Target, an endonuclease domain-containing protein from Bacillota: MSISYQGDLIPRAKQLRKEATLQENHLWYDFLKNYPVRFQRQKTIGPYIADFYCHKAKLVVELDGEQHFFEEGEQHDKKRTEYLNSYGLRVLRFANADVAKHFEGVCITIDRKVREALPDTPKVFD

Starting minibinder, 64 residues: SEEKYIEEAVELYEAGNPSEFVKEVLEKARGEDFEKILKEIRERMKDSKIAQFIVRNAVKEILQ

The site joins a target helix bearing His26, Tyr29 and Asp30 with another bearing Phe103, Glu104 and Cys107, alongside Phe31, Asn34, Val124 and Phe125. The binder meets it with its fourth helix and the turn between its first two helices. All structures and outcomes here are computed, and no experiment supports them. Below, mutated residues always belong to the binder, and their contact partners to the target.

## Step 1

What happens with Gly16Tyr, Ser19Tyr, Ile50Tyr and Phe53Lys? Gly16 hydrogen-bonds to His26, and Ser19 to Tyr29 and Asp30. On the fourth helix, Ile50 nestles among Phe31, Phe103, Glu104, Cys107 and Phe125, while Phe53 lies against Phe31, Asn34 and Val124.

The variant greatly underperforms the start in silico, with no reliable placement. Crowding and a charge in a greasy patch are plausible causes.

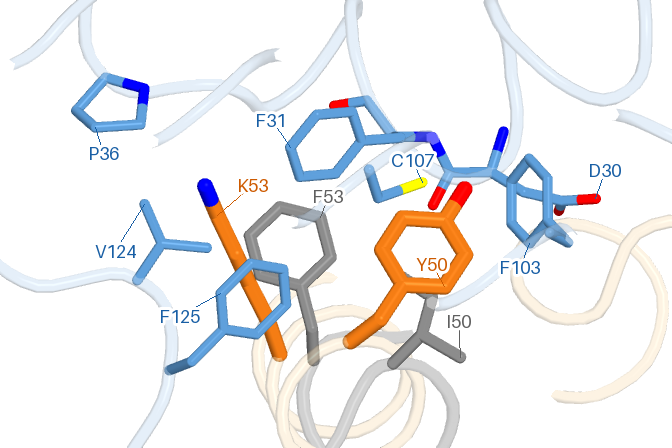
Ile50Tyr and Phe53Lys overlaid on the earlier pose, with old side chains gray, new ones orange and target residues, including Phe31 and Phe103, blue. Here and below, any dashes link polar atoms that lie close in one sampled model; the text follows the consensus of the predictions, so the two can differ.

## Step 2

How do Ser48Arg and Arg56Ile fare? Ser48, in the loop before the fourth helix, hydrogen-bonds to Glu104, and Arg56 to the backbone of Val124.

A much weaker binder is expected, and its position is uncertain. Isoleucine's side chain cannot hydrogen-bond, and arginine may be too long to replace serine.

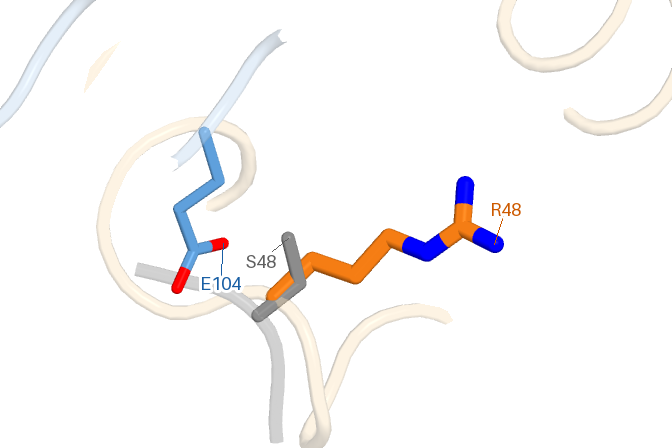
Ser48Arg beside target Glu104, overlaid on the earlier pose.

## Step 3

What about Gly16Leu, Lys49Arg, Ile50Val and Ile54His? Gly16 bonds to His26, Lys49 meets Glu104 and Phe125, Ile50 fills the hydrophobic patch, and Ile54 rests on Asp30.

Together they underperform badly in silico, leaving no trustworthy pose. Valine may underfill the patch, though no mutation can be singled out.

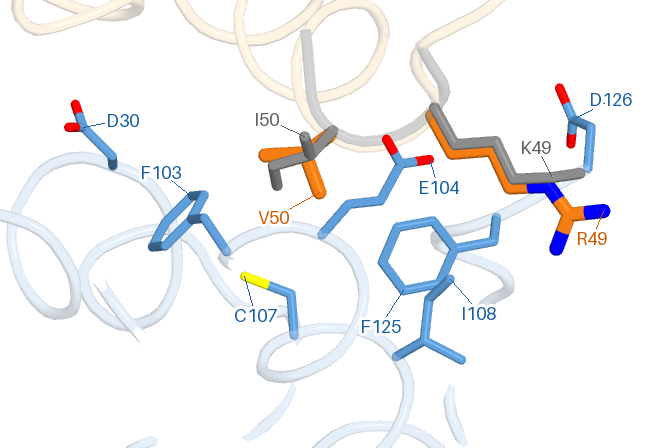
Ile50Val and Lys49Arg near target Phe103, Glu104 and Phe125.

## Step 4

What follows from Tyr13Leu, Pro18Ser, Ser19Thr and Lys49Arg? Tyr13, on the first helix, grazes Phe103. Pro18 rests on His26 and Asp30, Ser19 bonds to Tyr29 and Asp30, and Lys49 meets Glu104 and Phe125.

This variant outperforms the start in silico and becomes the working design. Arg49 keeps lysine's contacts and also reaches Ile108, while Thr19 still bonds to Asp30. Leu13 has no steady partner, Ser18 only brushes Asp30, and packing is lost between Ile50 and Phe125 and between Ile54 and Asp30. Arginine's reach may help, but its share is not isolated.

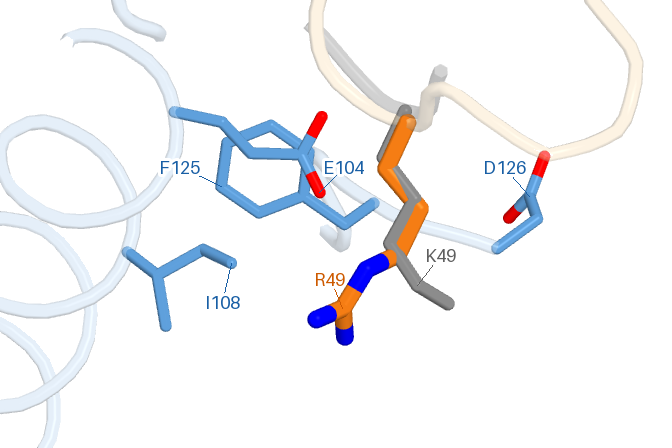
Lys49Arg with target Glu104, Ile108 and Phe125.

## Step 5

What do Asn17Ser and Arg49Glu do? Asn17, in the turn, skims Asp30, while Arg49 lies on Ile108 and Phe125 and bonds to Glu104 through its backbone.

The result is expected to be a far weaker binder and cannot be placed reliably. The target's Glu104 may repel the new glutamate.

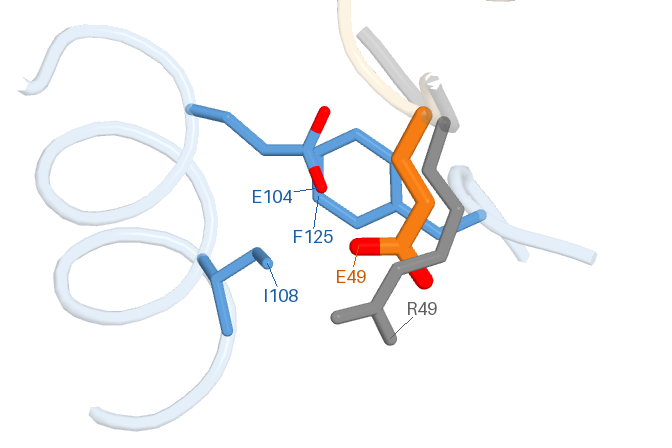
Arg49Glu overlaid on the earlier pose near target Glu104, Ile108 and Phe125.

## Step 6

How does the binder respond to Gly16His, Asn17Tyr, Ile50Ser and Glu61His? Ile50 occupies the hydrophobic patch, while Gly16, Asn17 and Glu61 lightly touch His26, Asp30 and Asn34, respectively.

In silico it underperforms by a wide margin, without a dependable pose. Small, polar serine probably leaves the patch unfilled, though the other mutations may contribute.

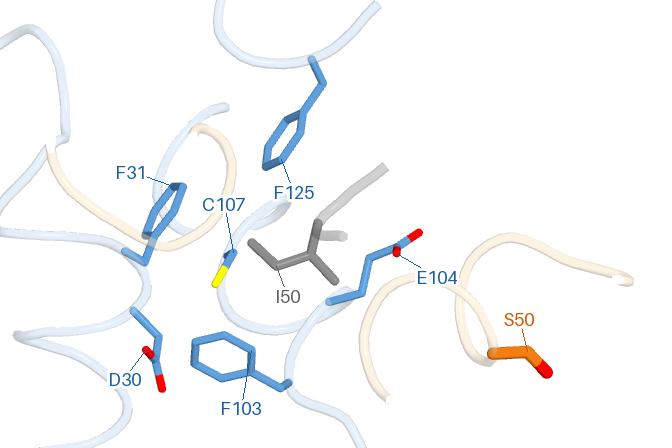
Ile50Ser overlaid on the earlier pose among target Phe31, Phe103 and Cys107.

## Step 7

What comes of the loop mutations Asn17Tyr and Ser48His? Asn17 grazes Asp30, and Ser48 hydrogen-bonds to Glu104.

Much weaker binding is expected. Tyr17 still only grazes Asp30, and His48 loses the hydrogen bond, although Ile50 regains Phe125. As in step 2, serine's small hydroxyl may suit Glu104 better than a bulky replacement.

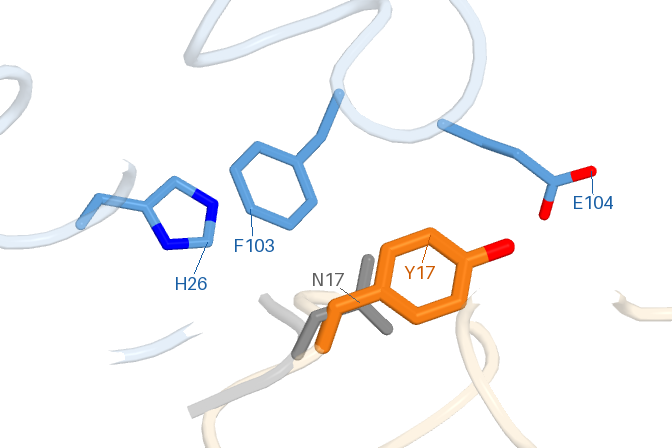
Asn17Tyr with target His26, Phe103 and Glu104.

## Step 8

And Ser18Asn, Ile50His, Phe53Leu and Asn57Leu? Ser18 brushes Asp30, Ile50 and Phe53 share Phe31, and Asn57 leans on Asn34.

The set heavily underperforms in silico, and its contacts are uncertain. A more polar residue at 50 and a missing ring at 53 could both spoil the packing.

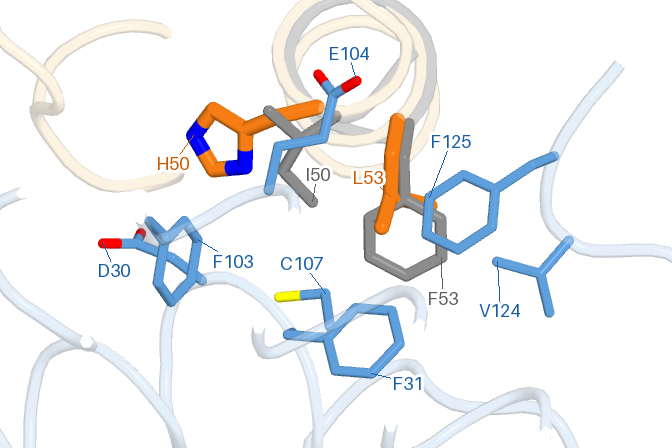
Ile50His and Phe53Leu overlaid on the earlier pose near target Phe31, Phe103 and Val124.

## Step 9

Where do Asn17Ser and Phe53Arg lead? Asn17 skims Asp30, and Phe53 covers Phe31, Asn34 and Val124.

This is expected to be a much weaker binder, with no clear docking position. Charged arginine likely suits this largely nonpolar surface poorly, but Asn17Ser, also present in step 5, could share the blame.

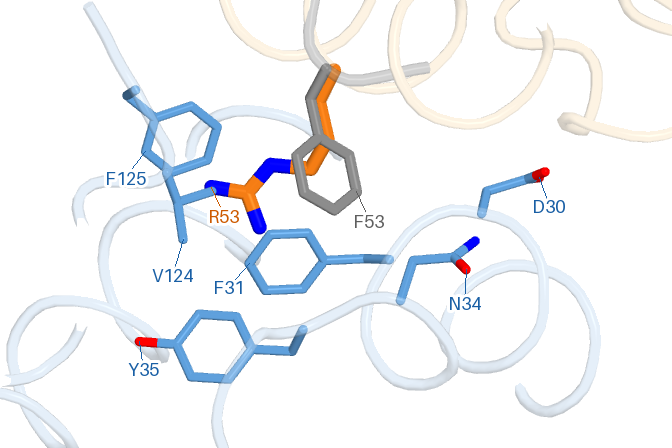
Phe53Arg overlaid on the earlier pose by target Phe31, Asn34 and Val124.

## Step 10

What is the effect of Glu43Arg and Asn57Ala? Glu43, on the third helix, has no lasting target contact, and Asn57 rests against Asn34.

The pair outperforms the working design in silico and is carried forward. Ala57 still rests on Asn34, and Arg43 has no steady partner, so the contacts do not explain the gain. Alanine's preference for helices or the shift in charge might.

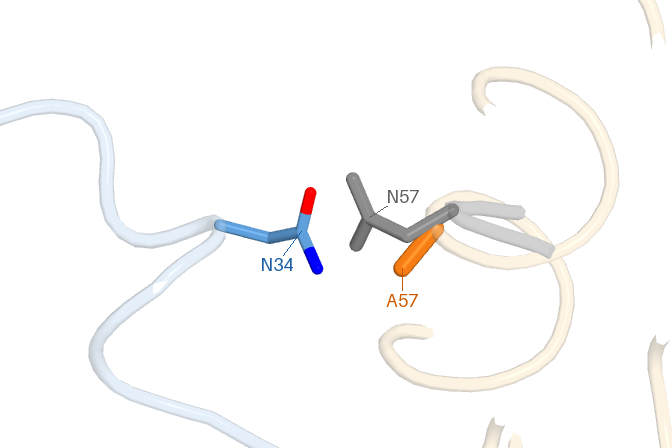
Asn57Ala beside target Asn34.

## Step 11

How about Ser18Glu and Arg56Gln? Ser18 lightly touches Asp30, and Arg56 bonds to the Val124 backbone.

Binding is expected to be far weaker, and no convincing pose emerges. Glutamate may be repelled by Asp30, and glutamine may fall short of Val124.

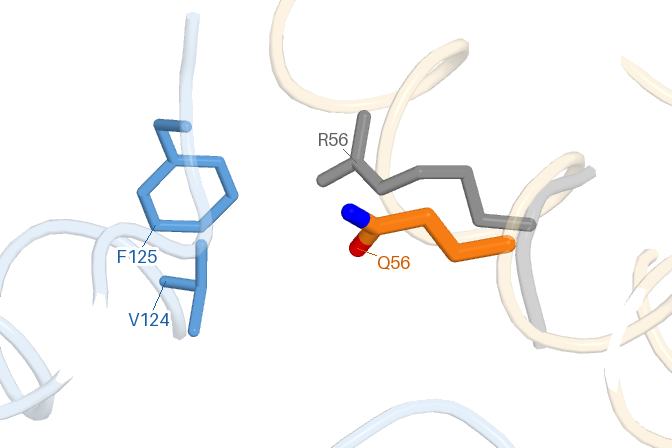
Arg56Gln overlaid on the earlier pose near target Val124 and Phe125.

## Step 12

What do Arg49Lys and Ile50Arg bring? Both old residues bond to Glu104 through their backbones, with Arg49 on Ile108 and Phe125, and Ile50 in the hydrophobic patch.

The variant underperforms severely in silico and lacks a reliable placement. Burying a charge at 50 is the likeliest cost.

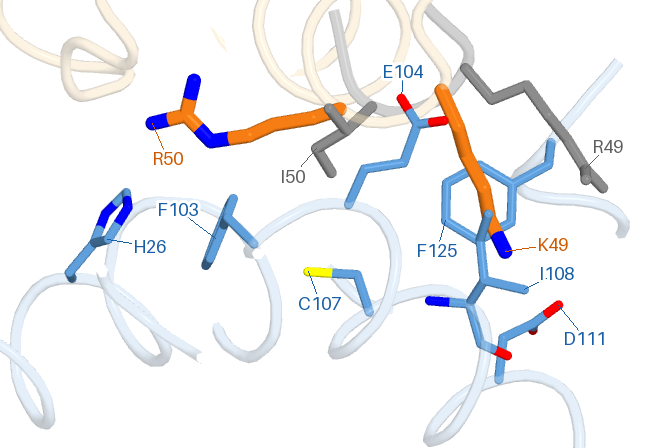
Ile50Arg and Arg49Lys overlaid on the earlier pose near target Phe103, Glu104 and Ile108.

## Step 13

What happens with Glu14Lys, Thr19Ser, Ala57Asn and Ala58Leu? Thr19 bonds to Asp30 and Ala57 touches Asn34, while Glu14 and Ala58 have no steady partners.

A far weaker binder is expected. The contacts at these positions are unchanged and offer no explanation, so the cause may lie in the binder's own fold.

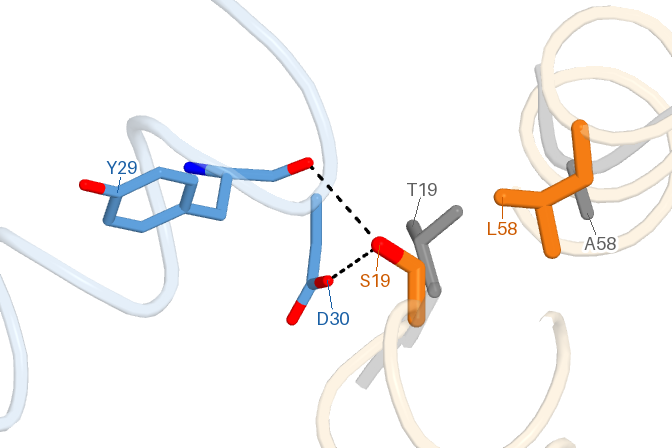
Thr19Ser and Ala58Leu with target Tyr29 and Asp30.

## Step 14

How do Ser18Pro, Asp47Gly, Arg49Lys and Ala57Asn compare? Ser18 grazes Asp30, loop residue Asp47 has no regular partner, Arg49 meets Glu104, Ile108 and Phe125, and Ala57 meets Asn34.

They underperform the working design in silico. Lys49 no longer reaches Ile108, while the other positions keep their contacts. That fits a benefit from arginine without proving it.

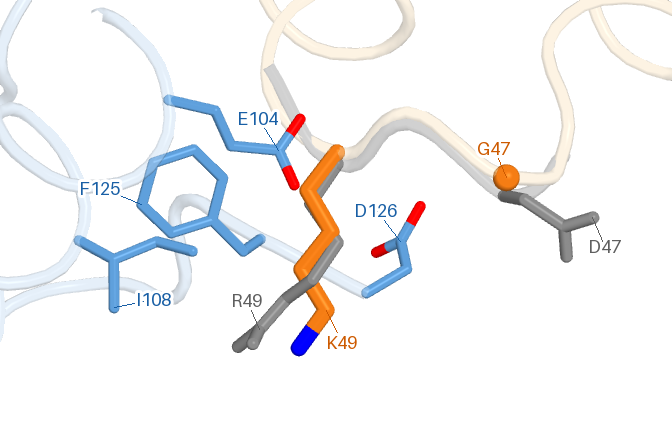
Arg49Lys and Asp47Gly with target Glu104, Ile108 and Phe125.

## Step 15

What of Ile50Arg with Phe53Tyr? Ile50 sits against Phe103 and Cys107, Phe53 against Asn34 and Val124, and both touch Phe31.

This pair is expected to bind much more weakly, and its pose is unresolved. Both mutations add polarity where the target seems to prefer hydrocarbon.

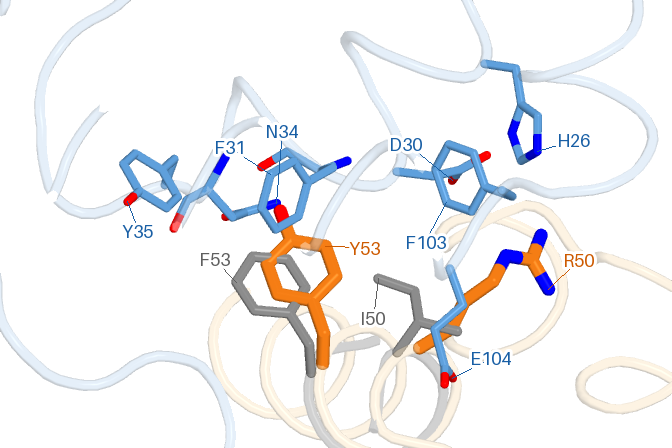
Ile50Arg and Phe53Tyr overlaid on the earlier pose near target Phe31, Asn34 and Phe103.

## Step 16

What results from Ser18Arg and Glu61Gly? Ser18 brushes Asp30, and Glu61, late in the fourth helix, now hydrogen-bonds to Asn34.

In silico, the variant underperforms. Arg18 gains a salt bridge to Asp30 and a hydrogen bond to His26, but Gly61 loses touch with the target. That loss, or glycine's tendency to loosen helices, may outweigh the gains.

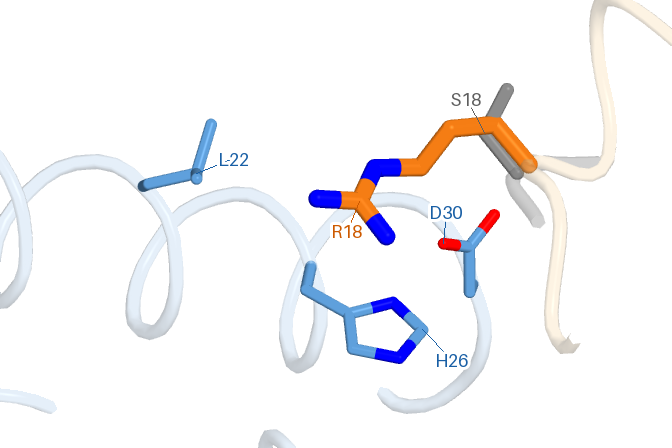
Ser18Arg with target Leu22, His26 and Asp30.

## Step 17

How do Arg49Pro and Phe53Ala fare? Arg49's backbone bonds to Glu104, and Phe53 spans Phe31, Asn34 and Val124.

They underperform sharply in silico, with no credible placement. Proline lacks the backbone NH that probably makes that bond, and alanine cannot cover a ring's surface.

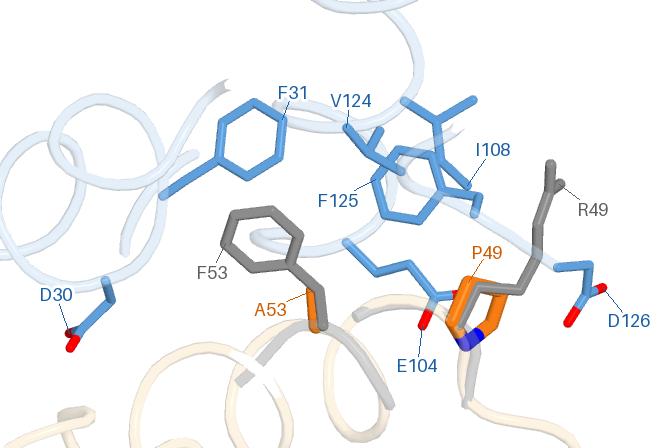
Phe53Ala and Arg49Pro overlaid on the earlier pose near target Phe31, Glu104 and Phe125.

## Step 18

What do Gly16Ser and Glu24Lys do? Gly16 skims His26, and Glu24, on the second helix, has no steady target contact.

This variant is expected to be a stronger binder, and both mutations stay. Ser16 still only skims His26 and Lys24 has no partner, but binder Glu61 gains a salt bridge to target Lys33. Any benefit is probably indirect, and neither mutation can be credited alone.

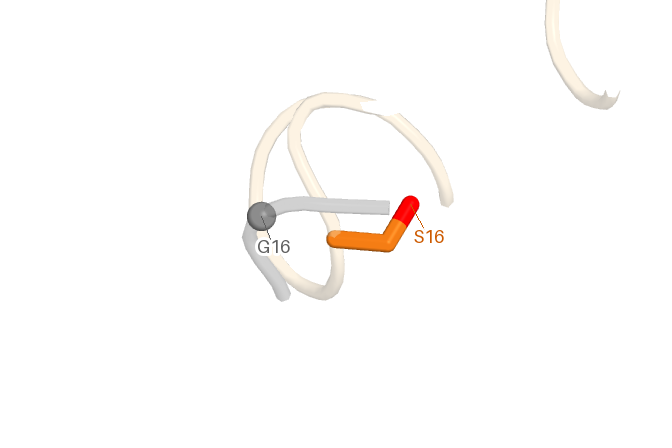
Gly16Ser, with no target residue close enough to draw.

## The best design

Step 18 gives the best design, which is expected to be a far stronger binder than the start. It carries Tyr13Leu, Gly16Ser, Pro18Ser, Ser19Thr, Glu24Lys, Glu43Arg, Lys49Arg and Asn57Ala.

Final sequence: SEEKYIEEAVELLEASNSTEFVKKVLEKARGEDFEKILKEIRRRMKDSRIAQFIVRAAVKEILQ

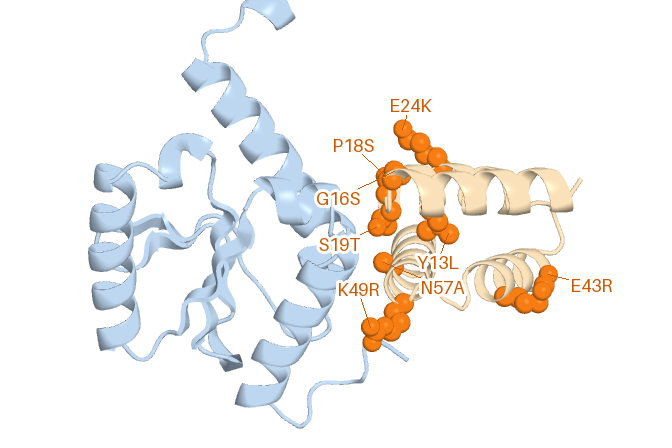
The final complex, with the target pale blue, the binder pale orange and side chains that differ from the start as orange spheres.

What does this target want from a binder? Every step combines mutations, so single-position preferences are inferences. The predictions favor a helix with a hydrophobic center: Ile50 against target Phe103, Cys107 and Phe125, and Phe53 against target Phe31 and Val124. Around it they favor small, polar Ser48 near target Glu104, long Arg49 reaching target Ile108, Arg56 bonding to the target's Val124 backbone, compact Ala57, and acidic Glu61 facing target Lys33 and Asn34. On the second helix, Thr19 supplies hydrogen bonding to target Asp30.

The predictions disfavor polar, charged or resized side chains at binder positions 50 and 53, bulk at 48, glutamate or proline at 49, shorter residues at 56 and glycine at 61.